# Editing a minibinder against a cupin type-1 domain-containing protein

Target, a cupin type-1 domain-containing protein from leotiomyceta (possibly one domain of it): MVDVKKYRLPPTALVPNSPKPLLYYPAFFKEPDCTPSNVYDVLNSNGWQVRWLTRYGPNQQSHYHSAVHECMVVLSGSAKILFGVADLGGEDSGQEEGGVLLEANAGDVFILPAGLAHKTHDATPPAEVLRLSPGDGHNVSDEEMQAAMGNAQLSGFTMLGAYPRDGSDWDFSVGGDSKGKYDQVWSVPNPENDPVLGKSEGGICGHWH

Starting binder, 64 residues: MAEKLFKKMLKKLKKYGKGVDKESYEKIEELIKQYAENPEDDKIRQKLLKHLNMNGLLYLDFFK

Modelled complex:
């Protein structure tokens, strides 16, 4: 039985978040199956296209994707991820109050509806950022991305990110960017399948209305 | 072209982007040029922000 945790993150002054819950599947991928290639294959089989594989550095900022839903899978290391709030601008200005702070460990799956802000903290082991996937994530063939998954050597806190193949192109927003447009963000259609649970009512199909 | 904005942002890229692979570095340079030429274009701004984020450079002083 898959452990599915749900978190509802209300809109804030700066980020839309979503009436659809953040879905968190702790330790879904277990050794020896928590590999870039296997995770790629599972997500791809459910119609989710992997666009990046990245080891995280120390300097992270809150952001969201206004036009597309996202799946993130932790492949190595650990971190904290703060969901649902924007940075308040400038260095040391902090972030909006609220949000949900989750521990992220290898094997974890996070499914973010369009609009849901997120920021990685305390990536462990400490490392400089390293992109393990080719190109800019937009003009990379499936064959080329799959080869990068097979060639990757994991270190630090490393995740991959994927988006529904049938959805809009991968976009990028920071706090304030969707002012007056929250209802448009909330109207992004659900994907046909959950990235790991497919059509099961235990995933997107049962929890995103 | 806003030469001052372009040179300022490029200087930051040179200072902070030493660990960025060649292809990504060149893409960020191109986006900085496009942004400096048309800072009102929200699509260009969002692409620049995306590439800065992908390379661990989004911590915000690029635009000051």
């Amino acid at each position: 039985m898959v452990d599915v945790k749900k978190y509802r993150l209300p809109p804030t002054a700066l980020v839309p978040n979503s009436p659809k819950p953040l879905l968190y599947y702790p330790a879904f991928f277990k050794e020896p199956d928590c590999t870039p290639s296997n995770v790629y294959d599972v997500l791809n089989s459910n119609g989710w296209q992997v666009r990046w594989l990245t080891r995280y550095g120390p300097n992270q900022q809150s952001h969201y994707h206004s036009a597309v839903h996202e799946c993130m899978v932790v492949l190595s290391g650990s971190a904290k991820i703060l969901f649902g709030v924007a940075d308040l601008g400038g260095e040391d200005s902090g972030q909006e109050e609220g949000g949900v702070l989750l521990e992220a460990n290898a094997g974890d799956v996070f499914i973010l509806p369009a609009g849901l802000a997120h920021k990685t903290h305390d990536a462990t082991p400490p490392a400089e950022v390293l992109r393990l996937s080719p190109g800019d994530g937009h003009n990379v063939s499936d064959e080329e991305m799959q080869a990068a998954m097979g060639n990757a050597q994991l270190s630090g806190f490393t995740m991959l990110g994927a988006y529904p193949r049938d959805g809009s192109d991968w976009d990028f927003s920071v706090g304030g960017d969707s002012k007056g447009k929250y209802d448009q963000v909330w109207s992004v259609p659900n994907p046909e399948n959950d990235p790991v649970l497919g059509k099961s009512e235990g995933g997107i199909c049962g929890h995103w209305h | 072209m806003a030469e001052k904005l372009f040179k300022k942002m490029l200087k930051k890229l040179k200072k902070y982007g030493k660990g960025v692979d060649k292809e990504s570095y060149e893409k960020i340079e191109e986006l900085i040029k496009q942004y400096a030429e048309n800072p009102e274009d929200d699509k260009i701004r969002q692409k620049l922000l995306k590439h800065l984020n992908m390379n661990g450079l989004l911590y915000l002083d690029f635009f000051k």

The site lies in the target's loops. Target Phe172 meets Gln46, Leu49, Lys50 and Asn53 from the binder's helix 3. Around this patch, binder Asp21 and Arg45 form salt bridges with target Arg131 and Asp177 respectively, while binder Leu58 and Tyr59 rest against target Gln61.

All structures and binding outcomes here are predictions, with no experiment behind them. Each mutant is made from, and compared with, the best design so far, called the template.

## G56Y

Binder Gly56, in the loop after helix 3, grazes target Asn59 and Val129. Does tyrosine here weaken or strengthen binding?

Result: It greatly weakens predicted binding. No reliable pose emerges, perhaps because the loop has little room for a side chain.

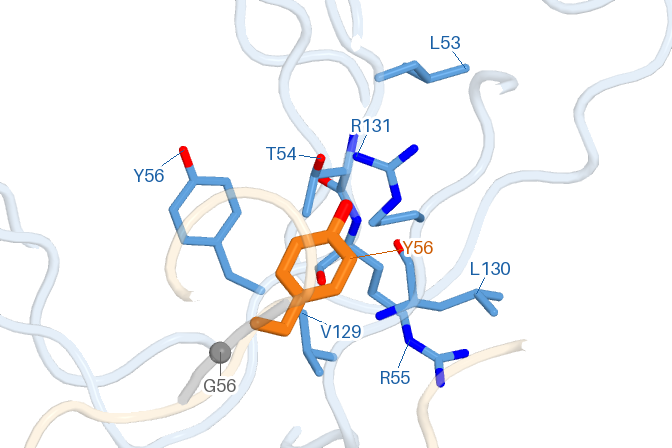
G56Y laid onto the template's pose near target Val129 and Arg131, with the old residue gray, the new one orange and target residues blue. Dashes in these pictures mark polar contacts in a single prediction; the text follows the consensus of the predictions, so the two can differ.

## N53H

Binder Asn53, in helix 3, lies against target Phe172. Is histidine an upgrade?

Result: Yes, a predicted upgrade, and N53H joins the template. His53 touches target His63 as well as Phe172, although binder Lys50 loses its hydrogen bond to the backbone of target Trp170. A flat, polar ring plausibly suits these aromatic neighbours.

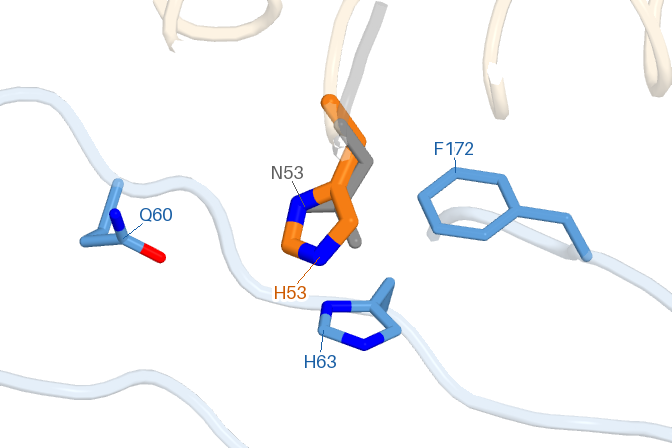
N53H with target Gln60, His63 and Phe172.

## Q46L

Binder Gln46, in helix 3, also leans on target Phe172. What is the net effect of changing it to leucine?

Result: A large net loss in predicted binding, leaving no dependable pose. Glutamine's polar tip may be needed even beside a hydrophobic ring.

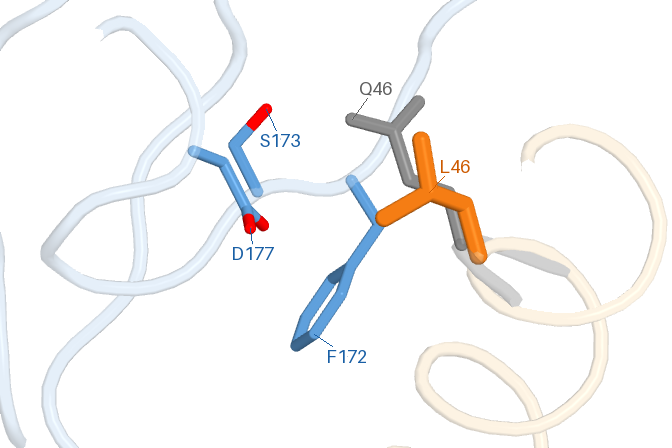
Q46L with target Phe172, Ser173 and Asp177.

## H53L

The binder's newly adopted His53 contacts target His63 and Phe172. What verdict does leucine earn here?

Result: Very unfavourable; computed binding drops sharply, and the mutant cannot be placed with confidence. Asparagine and histidine both end in flat, polar groups, so leucine may lack the shape or polarity required.

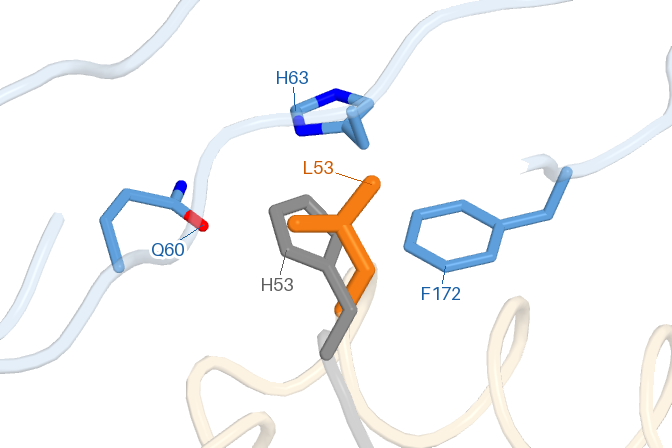
H53L with target Gln60, His63 and Phe172.

## N55Y

Binder Asn55, at the end of helix 3, only brushes target Val129 and Arg131. Would a colleague be right to expect poorer binding with tyrosine?

Result: Yes, predicted binding is poorer. Yet Tyr55 lies against target Arg131 and hydrogen-bonds to it and to the Gly135 backbone, while binder Lys50 regains its bond to target Trp170. These added contacts do not explain the loss.

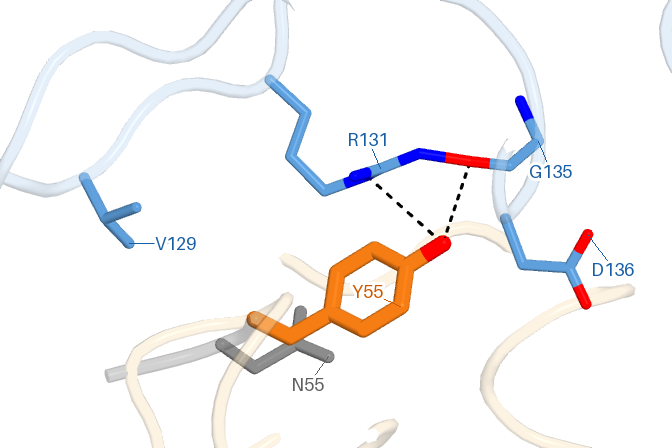
N55Y with target Val129, Arg131, Gly135 and Asp136.

## Q34M

Binder Gln34, in helix 2, makes no lasting contact with the target. Suppose methionine takes its place: does the binder become poorer?

Result: No, it is predicted to bind better, and Q34M is kept. Met34 makes no lasting contact either, but the backbones of binder Leu57 and Tyr59 gain hydrogen bonds to target Gln61, and binder Leu58 replaces Tyr59 against target Asn59. The effect is probably indirect, perhaps through the binder's own packing.

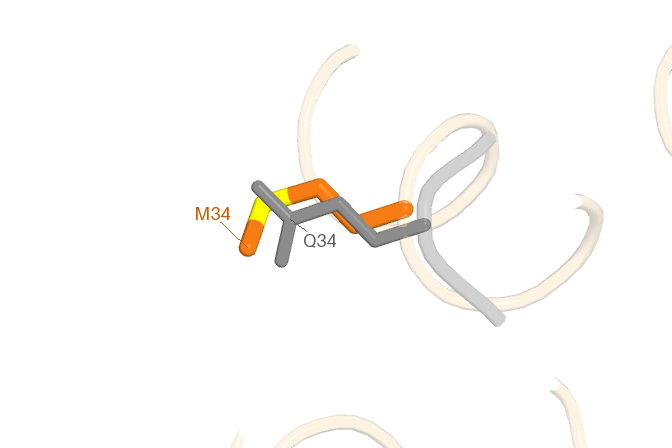
Q34M, with no target residue near enough to draw.

## H51N

Binder His51, in helix 3, rests on target Asp136. Does asparagine weaken or strengthen binding?

Result: It weakens modelled binding. Asn51 hardly reaches Asp136, and the backbones of binder Gly56 and Leu57 lose hydrogen bonds to target Asn59 and Gln61. Those losses may outweigh some packing gained by binder Leu58 and Tyr59.

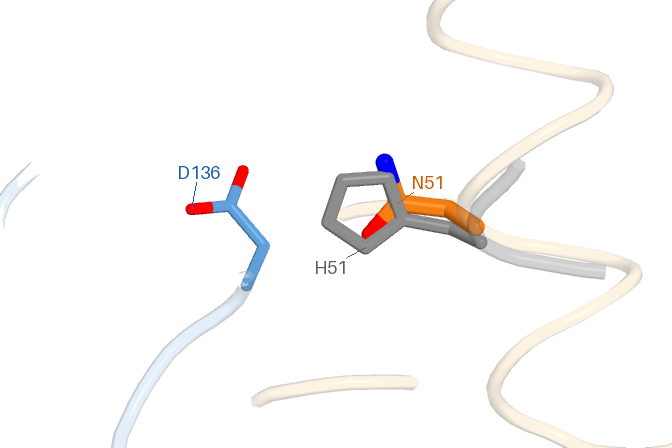
H51N with target Asp136.

## H51A

The template still has His51 against target Asp136. Is trimming it to alanine an upgrade?

Result: No, more of a sidegrade in predicted binding, so His51 stays. The Asp136 contact disappears, as does the packing of binder Lys50 against target His138. The ring at 51 thus seems dispensable, and its removal alone cannot explain the asparagine result.

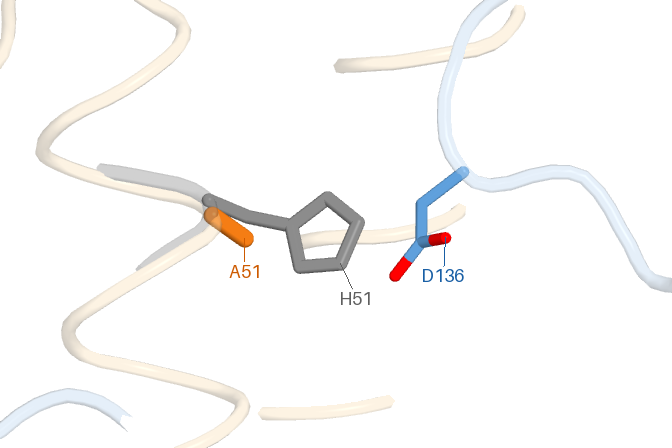
H51A with target Asp136.

## K50H

Binder Lys50, in helix 3, hydrogen-bonds to target His138 and lies along His138, Trp170 and Phe172. What is the net effect of histidine here?

Result: No net effect is predicted, and the template stands. His50 keeps target Trp170 and Phe172 and exchanges His138 for Asp136. Other contacts lapse, including the salt bridge from binder Asp21 to target Arg131, so the retained aromatic packing may matter more.

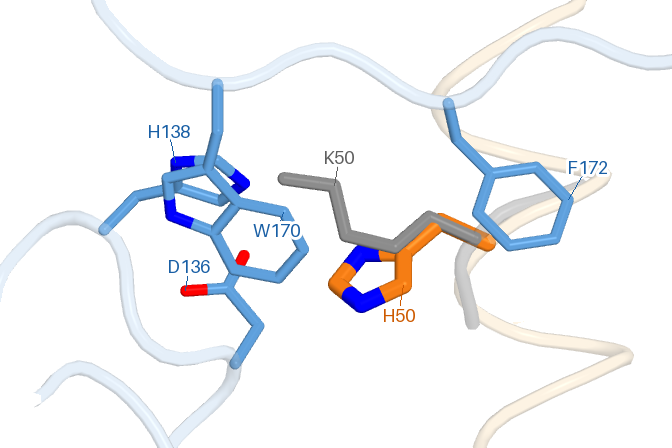
K50H with target Asp136, His138, Trp170 and Phe172.

## G56V

In the current template, the backbone of loop residue Gly56 hydrogen-bonds to target Asn59. What verdict does valine earn?

Result: Very unfavourable; predicted binding falls steeply. Val56 presses on target Thr54 and Val129, and the pose shifts. Binder Lys50 trades its bond to target His138 for a salt bridge with Asp169, and binder Leu49 leaves target Val174. Together with the tyrosine mutant, this suggests a need for glycine's small size or backbone freedom.

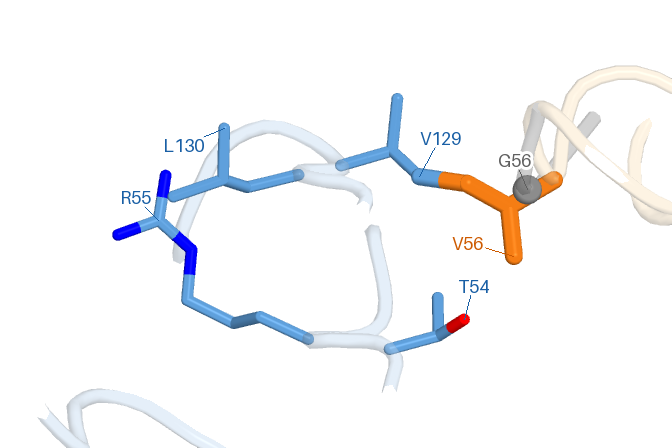
G56V near target Thr54 and Val129, with the old binder laid onto the new pose.

## H51R

Arginine now replaces binder His51, the helix 3 neighbour of target Asp136. Is it true that this mutant binds more poorly?

Result: Yes, far more poorly in the prediction, which yields no trustworthy pose. A nearby acid does not guarantee a useful salt bridge; arginine may simply be too long to fit.

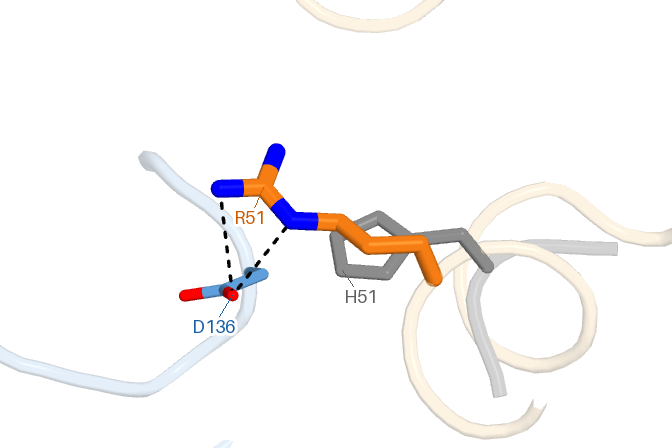
H51R with target Asp136.

## K50L

Binder Lys50 still touches target His138, Trp170 and Phe172. Suppose leucine sits there: does the binder become poorer?

Result: No, it is expected to bind better, and K50L enters the template. Leu50 keeps only Trp170 and Phe172. Binder Tyr59 and Leu60 gain hydrogen bonds to target Ser62 and Gln61 respectively, while binder Leu57 loses its bond to Gln61. A compact hydrophobic side chain probably suits the two rings better than lysine or histidine.

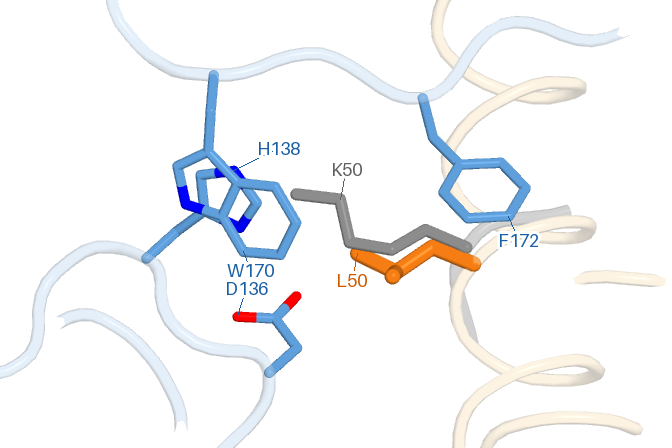
K50L with target Asp136, His138, Trp170 and Phe172.

## M54Y

Binder Met54, in helix 3, nestles against target Arg131 and Asp136. Does tyrosine weaken or strengthen binding?

Result: It weakens computed binding. Tyr54 keeps both contacts and adds a hydrogen bond to the Asp136 backbone, so the contacts offer no clear cause. A rigid ring may fit less comfortably than flexible methionine.

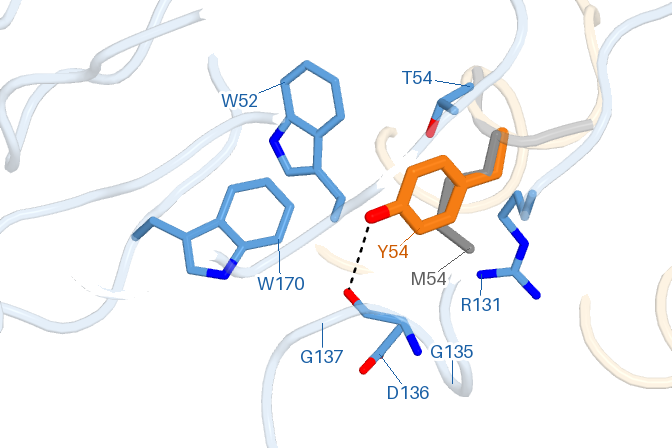
M54Y with target Arg131, Asp136, Trp170 and their neighbours.

## M54E

The template retains Met54 beside target Arg131 and Asp136. Is glutamate an upgrade?

Result: No, a predicted downgrade. Glu54 forms a salt bridge with Arg131 but leaves Asp136, and binder Leu60 loses hold of target Gln61. Uncharged methionine may be better able to lie against both a base and an acid.

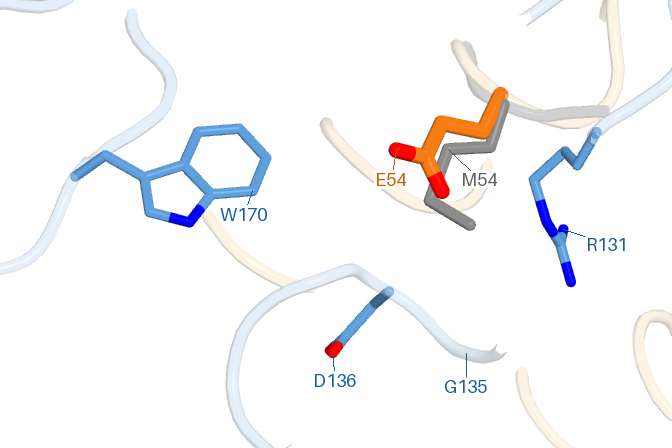
M54E with target Arg131, Gly135, Asp136 and Trp170.

## K64M

Lys64, at the binder's C-terminus, just skims target Gly89. What is the net effect of methionine here?

Result: No net effect on predicted binding, and the edit is not kept. Met64 settles against Gly89. Binder His53 and Asn55 gain hydrogen bonds while Tyr59 and Leu60 each lose one, changes that may cancel.

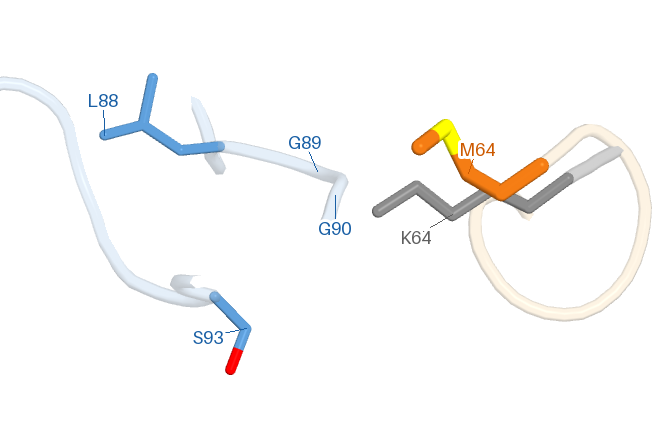
K64M with target Leu88, Gly89, Gly90 and Ser93.

## What this target wants from a binder

The best design carries Q34M, K50L and N53H. It has a confidently modelled interface and is predicted to bind far better than the start.

Its sequence: MAEKLFKKMLKKLKKYGKGVDKESYEKIEELIKMYAENPEDDKIRQKLLLHLHMNGLLYLDFFK

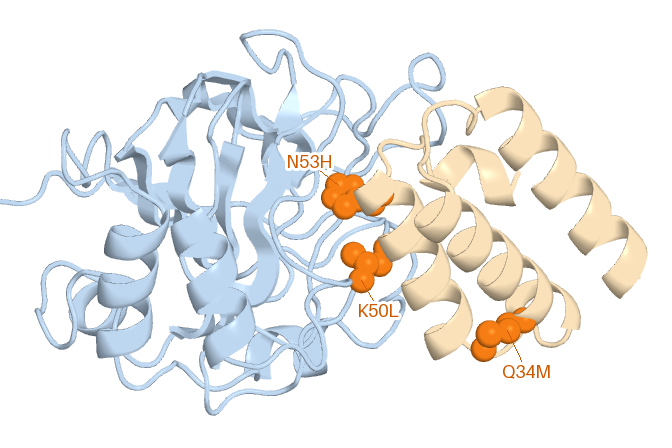
The final complex, with the target pale blue, the binder pale orange and the Q34M, K50L and N53H side chains as orange spheres.

The predictions favor surrounding target Phe172 with a mixed helix face: hydrophobic leucines at binder positions 49 and 50, histidine at 53, and glutamine at 46, which in the final model hydrogen-bonds to the Phe172 backbone. Alongside, binder Arg45 pairs with target Asp177, and flexible, neutral Met54 covers target Arg131 and Asp136.

Beyond that helix, binder Gly56 hydrogen-bonds to target Asn59, binder Leu58, Tyr59 and Leu60 gather around target Gln61, and binder Asp61 bonds to the backbone of target Gly90. Methionine is also favored at binder position 34, away from the interface.

On the binder, the predictions argue against replacing Gly56, and against leucine at 46 or 53, asparagine or arginine at 51, tyrosine at 54 or 55, and glutamate at 54. An extra hydrogen bond or salt bridge does not by itself improve predicted binding.